Interviewer: What is the target, and where does the binder sit?

Designer: It is a Propionibacteriales protein annotated as the dihydrolipoamide acyltransferase component of the branched-chain alpha-keto acid dehydrogenase complex, possibly just one domain. The binder, a nanobody, is modelled against a hydrophobic patch bordered by loops.

Interviewer: Here is the target sequence: MSTLHTTTIGDGPARVVFLHGLFGQGKNFTAVARAISDLATSTLVDLPNHGRSPWTEDHTYPALAASVAELLRELDAPVCLVGHSMGGKVAMRTALDFPELVERLMVVDISPAVGLGSNFGPFFDALCGLDLAALSSRFEADELLRDGIPSDTVRGFLMQNLRHEMGPDGHRHWRWQMNLDVLRRELDGGIADWPVTDAIYDGPVLWVAGETSPYVREDAAPTMRALFPKYVQVTVKGAGHWVHSEQPGPFITVLRHFLTI

And the starting nanobody: QVQLQESGGGVVGPGGSLRLACAFSGRTFSSFIMAWFRQTPGEERDFVAAIAWSDGATSYGDFVEGRFTITRDNAKNTVNLQMNFLKPEDTADYYCAATEGLGPPGGYDYWGQGTQVTVSS

In silico complex, binder last:
């Protein structure tokens, strides 16, 4: 029985499962899921060590894919699997290792390659350095994090993980909803990695690249073709790495078409 | 605070070449995507090229057609745009931009002042 936290949106006949990226949550796809609710029943997944899902020690793509596969077996598999960034690598590995569970695959703005996620170390320094016990408000957290995380957009995104919840002592406490220790440890390890595989996924695959993002790398195309012989790529004009947030209209249009093929 | 400063703009004839540079300073840049954009007055900004600081992965706008090359110089904290076979259509203000690539919306957070490129007969 899967222990992953999920939220379901829509009641359409297509089965869609969304996997978020590093520091994300299933709710990052709420707007997209609502926009396709006439065509699809969408499951928004919190991956291990994120959101309301369990914390685990093994944050490798084979292990993450196995956790997703356990969930997919409890749904009306096979499903359309959509993954962004880190969630794109999880989705790719799920399709490769458990192809019978994946009817079609969409990968958003990431390559099946070793990447350098490790350079987020300064963000972990800032997040781990915040004295949660002394914290009086979300506004104060925002101010204290500004030096280490100067971008308002990035800081706001990361702070979605900051929760103020009732503890067992009957008092509310601030906590990070994500497993910072494991994620920090695995930045240069499991998260950055792409473990070698001889598997092939023969189903339909759509790669969605952001125009202004370099993360769907040209030098990864031979690997992409070897692993996913039926892939097609589209590039969304005006979008960077967060294609579905930066250009939601074009992204939703592409996704709706992909669901009807 | 991240600061970006462009240089290298100028006037060149059709078929000519220019090299733009963007010097940047501030915090650690290892997670940054650095980019060039251009804008003609009265038009929307066009994407020219991007490079991931960490591993040098690149992306180019369709109109570039192999004519431009974006590179990074880690020692000098610069990003360069080599522009070859310039056309009158390439006349624009060119802007350096940077983002950390996290969080929605993931657009570019930091922008330079721009440098003018004019391609004229």
């Amino acid at each position: 029985m899967s222990t992953l936290h999920t939220t379901t949106i829509g009641d359409g006949p297509a089965r869609v499962v969304f996997l978020h990226g590093l520091f994300g949550q299933g709710k990052n796809f709420t707007a997209v899921a609502r926009a396709i609710s006439d065509l699809a029943t969408s499951t928004l997944v919190d991956l291990p060590n994120h959101g309301r899902s369990p914390w685990t020690e093994d944050h490798t793509y084979p292990a993450l894919a196995a956790s997703v596969a356990e969930l997919l077996r409890e749904l009306d598999a096979p499903v359309c699997l959509v993954g962004h960034s880190m969630g794109g690598k999880v989705a790719m590995r799920t399709a490769l290792d458990f192809p019978e569970l994946v009817e079609r695959l969409m990968v958003v703005d990431i390559s099946p390659a070793v990447g350098l996620g490790s350079n987020f170390g300064p963000f972990f320094d800032a997040l781990c350095g915040l004295d949660l016990a002394a914290l009086s408000s979300r506004f104060e957290a925002d101010e204290l994090l500004r030096d280490g995380i100067p971008s308002d957009t990035v800081r706001g995104f990361l702070m979605q993980n900051l929760r103020h919840e009732m503890g067992p002592d009957g008092h509310r406490h601030w906590r990070w909803q994500m497993n910072l220790d494991v994620l920090r440890r695995e930045l240069d390890g499991g998260i950055a990695d792409w473990p070698v595989t001889d598997a092939i996924y023969d189903g339909p695959v759509l790669w969605v690249a952001g125009e202004t993002s370099p993360y769907v790398r040209e030098d990864a195309a031979p690997t992409m073709r070897a692993l996913f012989p039926k892939y097609v790529q589209v590039t969304v004009k005006g979008a960077g790495h967060w294609v579905h947030s930066e250009q939601p209209g074009p992204f939703i249009t592409v996704l709706r078409h992909f669901l009807t093929i | 605070q991240v600061q970006l400063q462009e240089s290298g703009g100028g006037v060149v004839g059709p078929g000519g070449s220019l090299r733009l540079a963007c010097a940047f300073s501030g915090r650690t840049f290892s997670s940054f995507i650095m980019a060039w954009f251009r804008q003609t007055p009265g038009e929307e900004r066009d994407f020219v090229a991007a490079i991931a600081w960490s591993d040098g992965a690149t992306s180019y706008g369709d109109f570039v057609e192999g004519r431009f090359t974006i590179t990074r110089d880690n020692a000098k904290n610069t990003v360069n745009l080599q522009m070859n076979f310039l056309k009158p259509e390439d006349t624009a203000d060119y802007y350096c931009a940077a983002t950390e690539g996290l969080g929605p919306p993931g657009g570019y957070d930091y922008w330079g002042q721009g440098t003018q490129v004019t391609v004229s007969s």

Designer: Numbering runs sequentially along each chain, not by an antibody scheme. All structures and outcomes are computed, with nothing measured in a lab. Each trial alters the best design so far, the template.

Interviewer: The first trial swaps the nanobody's isoleucine 33 to histidine and glycine 101 to glutamine. What happens?

Designer: Computed binding drops sharply. In the template, Ile33 in CDR1 rests against target Pro214 and Tyr215, while Gly101 in CDR3 grazes target His241 and Trp242. The variant cannot be placed reliably, and neither swap can be singled out.

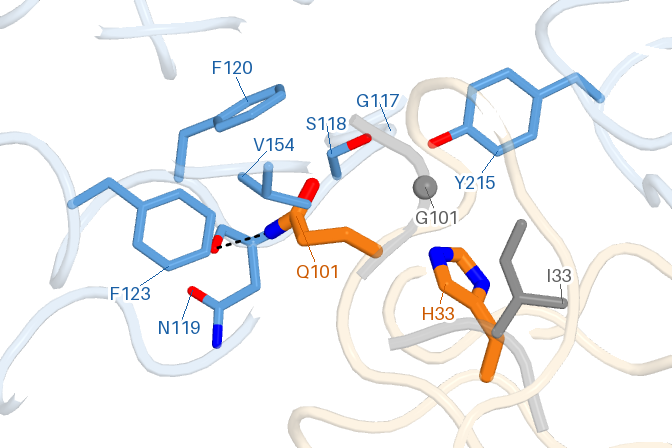
Isoleucine 33 to histidine and glycine 101 to glutamine near target Phe120 and Tyr215, with old side chains gray, new ones orange and target residues blue. Each close-up shows one of several predicted models, with close polar atoms joined by dashes; the text counts only contacts that most of the models share.

Interviewer: What about proline 105 to glycine with aspartate 109 to glutamate, both in CDR3?

Designer: That is predicted to bind better and becomes the template. Glu109 hydrogen-bonds to target Ser151, which the shorter aspartate hardly reaches. Gly105 loses most of proline's packing against target Thr153. Extra reach or flexibility could explain the gain.

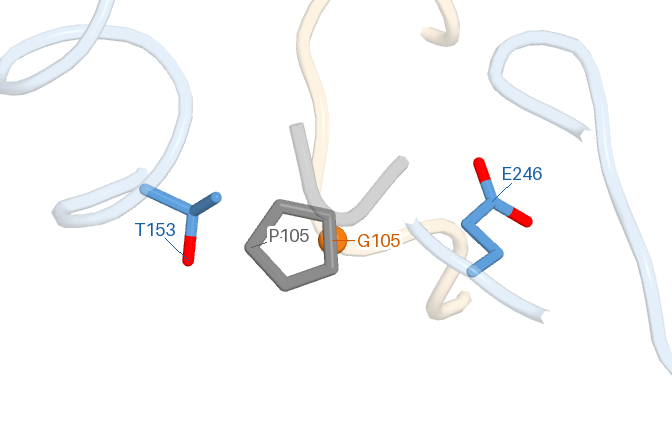
Proline 105 to glycine, beside target Thr153 and Glu246.

Interviewer: In CDR1, arginine 27 to glycine and serine 30 to aspartate?

Designer: Computed binding goes down. Glycine gives up arginine's packing against target Pro150, and the binder's Glu100 loses that contact too. Asp30 turns a light touch on target Asn119 into packing and a backbone hydrogen bond, apparently too little compensation.

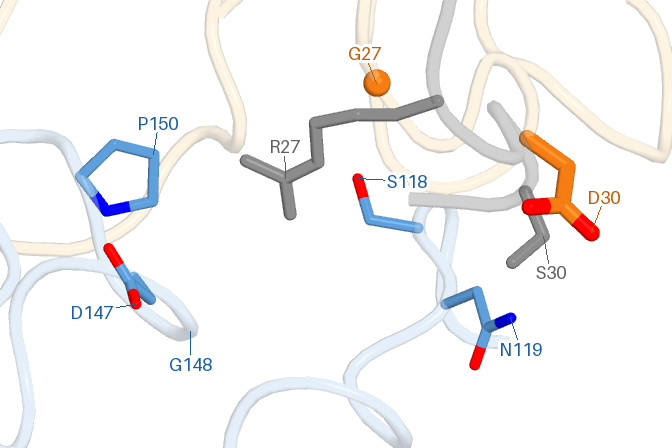
Arginine 27 to glycine and serine 30 to aspartate, with target Asn119 and Pro150.

Interviewer: Serine 31 to alanine in CDR1, plus glycine 106 to serine in CDR3?

Designer: Computed binding goes up, so both are kept. Their own contacts don't explain it: Ala31 loses packing against target Asn119 and Pro122, and position 106 merely brushes target Thr153 instead of Glu246. The binder's Gly105, however, gains a backbone hydrogen bond to target Ser245, which may help.

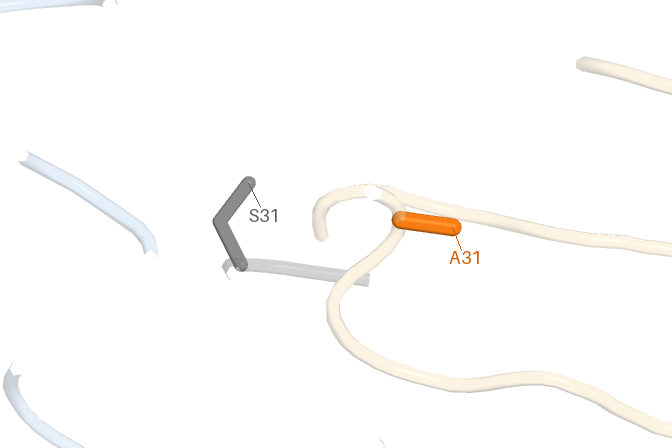
Serine 31 to alanine, with the old binder laid onto the new pose.

Interviewer: And alanine 31 to threonine, alone?

Designer: It is predicted to bind better and joins the template. Where alanine only skims target Asn119, Thr31 packs against target Pro122 and Phe123, and its backbone hydrogen-bonds to target Ser118. The branched side chain probably fills space that alanine leaves empty.

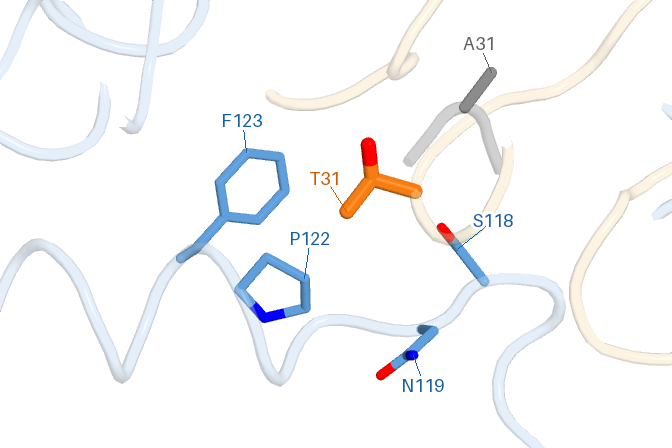
Alanine 31 to threonine, among target Ser118, Pro122 and Phe123.

Interviewer: How about serine 30 to leucine with aspartate 55 to glycine?

Designer: Computed binding falls steeply. In CDR2, Asp55's salt bridge to target Arg217 disappears. Leu30 also loses serine's packing and backbone hydrogen bond with target Asn119. Either loss could matter.

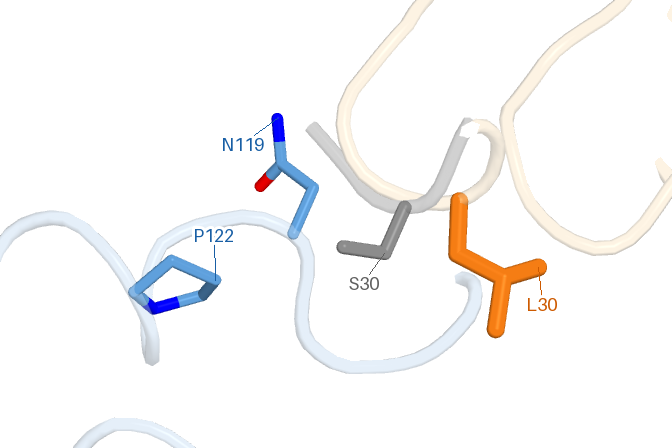
Serine 30 to leucine, near target Asn119 and Pro122.

Interviewer: In CDR2, alanine 50 to glutamate and alanine 52 to proline?

Designer: The pair is predicted to bind far worse. Both alanines lightly touch target Pro214, and the variant has no dependable placement. A bulky charge or a constrained backbone might fit poorly there, but that is conjecture.

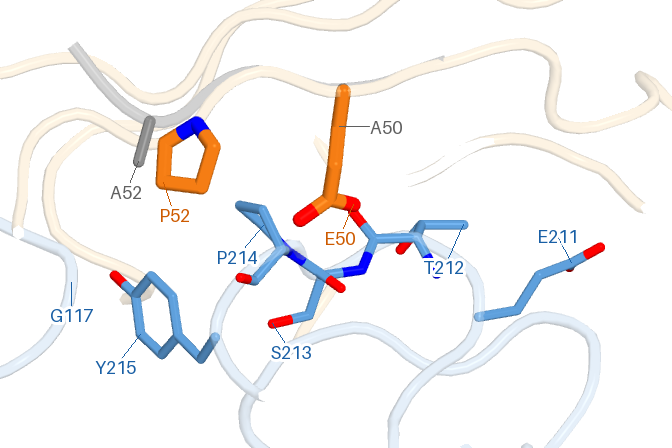
Alanine 50 to glutamate and alanine 52 to proline, laid onto the earlier pose beside target Thr212 and Pro214.

Interviewer: What does glycine 101 to arginine do?

Designer: It sends computed binding far down. Like glycine, arginine only grazes target His241 and Trp242, while the binder's Gly105 loses its bond to target Ser245. Both larger residues tried at 101 appear in poorer designs, suggesting that the loop's shape relies on glycine.

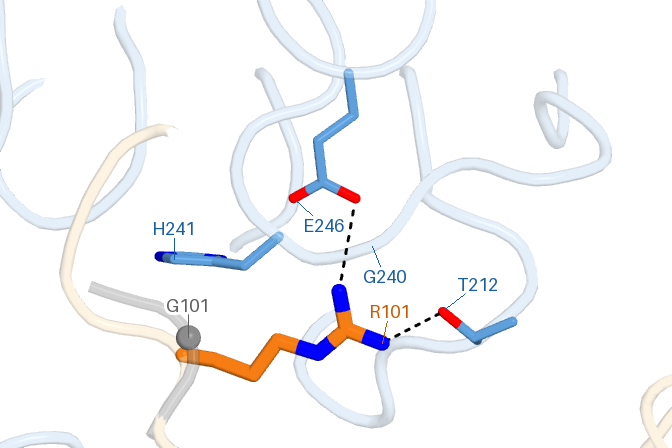
Glycine 101 to arginine, near target His241 and Glu246.

Interviewer: Tyrosine 108 to aspartate, in CDR3?

Designer: That is predicted to bind much worse. Tyr108 lies against target Thr212 and hydrogen-bonds to its backbone. Aspartate forms a salt bridge with target Lys27 instead, in a different pose, so the tyrosine may help orient the nanobody.

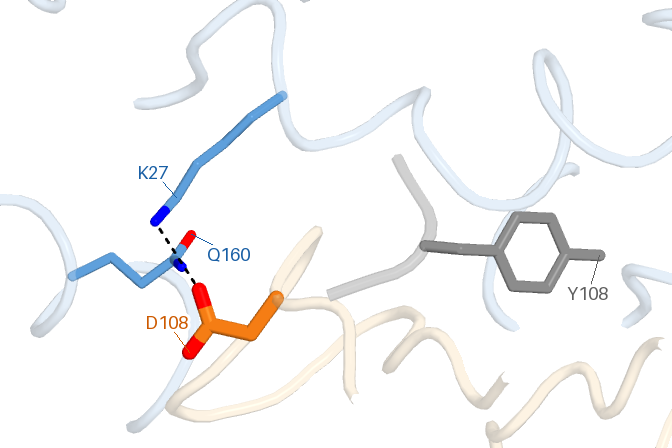
Tyrosine 108 to aspartate near target Lys27 and Gln160, with the old binder laid onto the new pose.

Interviewer: In the same loop, leucine 102 to tyrosine and glycine 103 to glutamine?

Designer: Computed binding goes down a long way. Leu102 nestles among target Phe23, Phe120, Phe123, Val154, Phe157 and Leu158. Tyrosine hydrogen-bonds to the backbone of target Leu22 but loses Phe123, Val154 and Leu158. Gln103 adds packing against target Thr153 and Val154. This greasy patch may dislike the extra bulk and polarity.

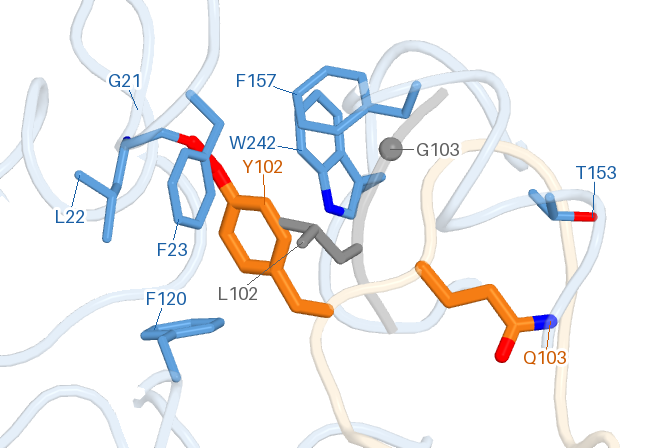
Leucine 102 to tyrosine and glycine 103 to glutamine, with target Leu22, Phe23 and Thr153.

Interviewer: Glycine 103 to leucine, by itself?

Designer: It is predicted to bind worse. Glycine only brushes target Phe157 and Trp242, whereas Leu103 enters the hydrophobic patch. The binder's Leu102 shifts toward target Tyr215, losing target Phe23, Phe123 and Val154. One leucine seems to displace the other.

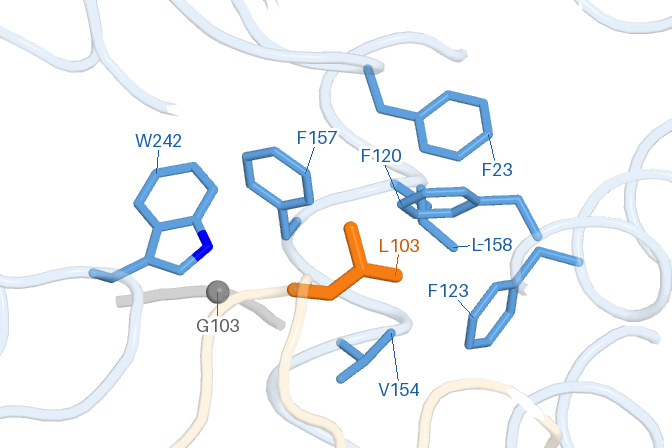
Glycine 103 to leucine near target Phe123 and Val154, with the old binder laid onto the new pose.

Interviewer: And glycine 103 to leucine together with glycine 105 to glutamate?

Designer: Computed binding lands far below the template's. The leucines rearrange similarly, and Glu105 loses glycine's backbone bond to target Ser245. Glutamate appears to add a cost in this setting, perhaps because it sits near the like-charged target Glu246.

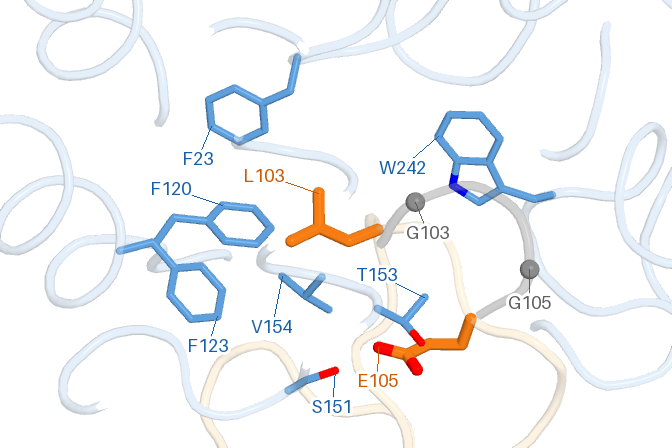
Glycine 103 to leucine and glycine 105 to glutamate near target Phe123 and Glu246, with the old binder laid onto the new pose.

Interviewer: Isoleucine 33 to methionine, with tyrosine 110 to arginine?

Designer: This trial brings a large fall in computed binding. Met33 keeps target Pro214 but trades Tyr215 for Ser213. In CDR3, Arg110 loses tyrosine's faint contact with target Pro150 and Ser151. The binder's Thr31 and Glu100 also come away from target Phe123, suggesting wider loosening.

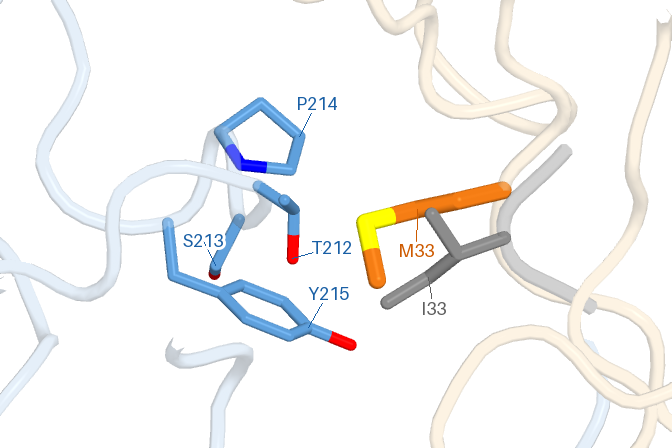
Isoleucine 33 to methionine, beside target Ser213, Pro214 and Tyr215.

Interviewer: Proline 104 to arginine, in CDR3?

Designer: The variant is predicted to bind far worse. Proline sits against target Phe157 and Trp242, which arginine only skims. A compact ring probably suits those aromatic residues better than a long, charged chain.

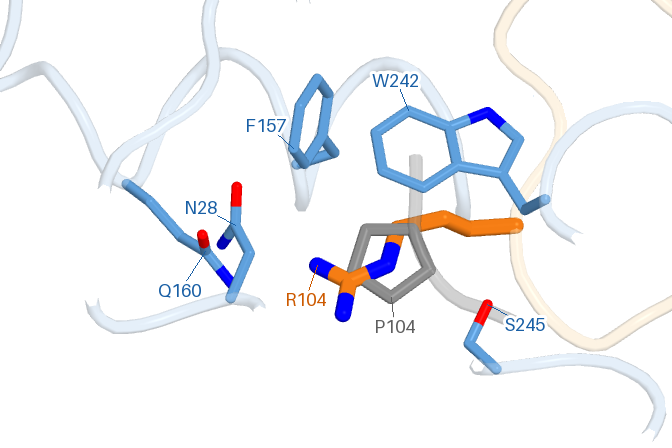
Proline 104 to arginine, with target Phe157 and Trp242.

Interviewer: Alanine 57 to tryptophan in CDR2, and glycine 107 to isoleucine in CDR3?

Designer: Computed binding drops heavily. Alanine rests on target Arg217, while tryptophan also reaches target residues including Leu116 and Tyr215. Ile107 loses glycine's light touch on target Glu246. The binder's Asp55 salt bridge and Gly105 hydrogen bond both vanish, which may outweigh the added packing.

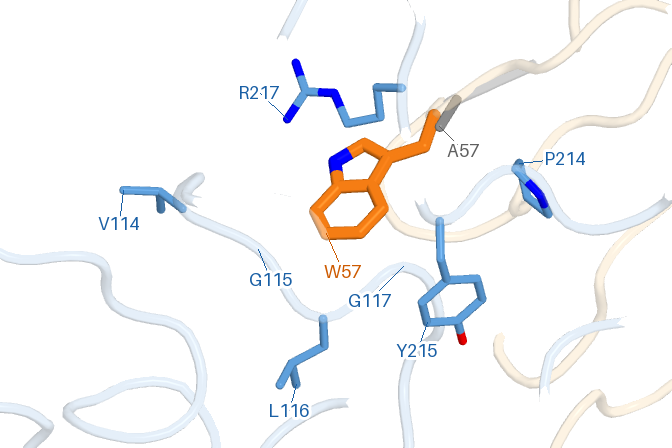
Alanine 57 to tryptophan, near target Leu116, Tyr215 and Arg217.

Interviewer: Serine 30 to threonine and glycine 105 to asparagine?

Designer: Together they are predicted to bind worse. Thr30 loses the backbone bond to target Asn119, and Asn105 the one to target Ser245, leaving only glancing contacts. Larger side chains may nudge the backbone out of position.

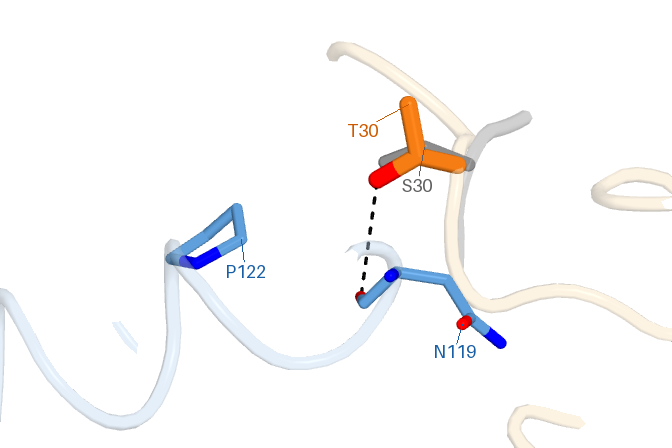
Serine 30 to threonine, beside target Asn119 and Pro122.

Interviewer: Aspartate 55 to glutamate, with glycine 105 to aspartate?

Designer: Computed binding goes down sharply. Glu55 keeps the charge but loses the salt bridge to target Arg217, so length seems to matter. Asp105 bonds to target Ser245 through its side chain rather than its backbone, and may be repelled by target Glu246.

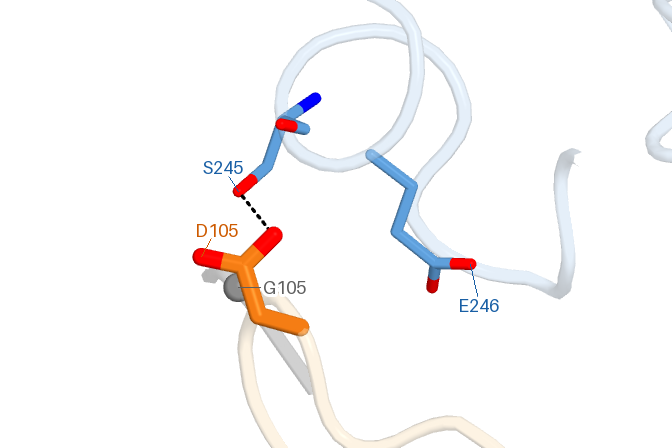
Glycine 105 to aspartate, with target Ser245 and Glu246.

Interviewer: Which design is best overall?

Designer: The template from the fifth trial, predicted to bind far better than the start, with a confidently modelled interface. It carries serine 31 to threonine, proline 105 to glycine, glycine 106 to serine and aspartate 109 to glutamate.

Its sequence is: QVQLQESGGGVVGPGGSLRLACAFSGRTFSTFIMAWFRQTPGEERDFVAAIAWSDGATSYGDFVEGRFTITRDNAKNTVNLQMNFLKPEDTADYYCAATEGLGPGSGYEYWGQGTQVTVSS

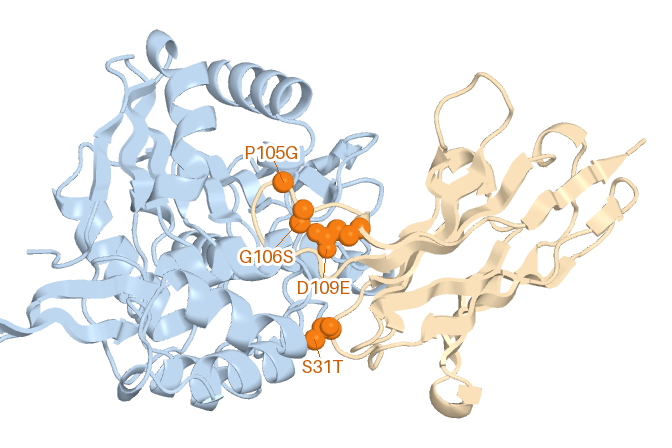
The final complex, with the target pale blue, the binder pale orange and side chains that differ from the start as orange spheres.

Interviewer: So what does this target want from a binder?

Designer: The predictions favor compact hydrophobic contacts: Leu102 in the target's phenylalanine-rich patch, Pro104 against target Phe157 and Trp242, and Thr31 against target Pro122 and Phe123. They also favor Tyr108's ring and hydroxyl at target Thr212.

Paired swaps give less certain support to branched Ile33, small Ser30, Asp55 facing target Arg217, Glu109 reaching target Ser151, and Gly105 bonding to target Ser245. The predictions argue for glycine at binder positions 101 and 103, and against arginine at 104, acids at 105 or 108, and bulk that gains new contacts by displacing existing ones.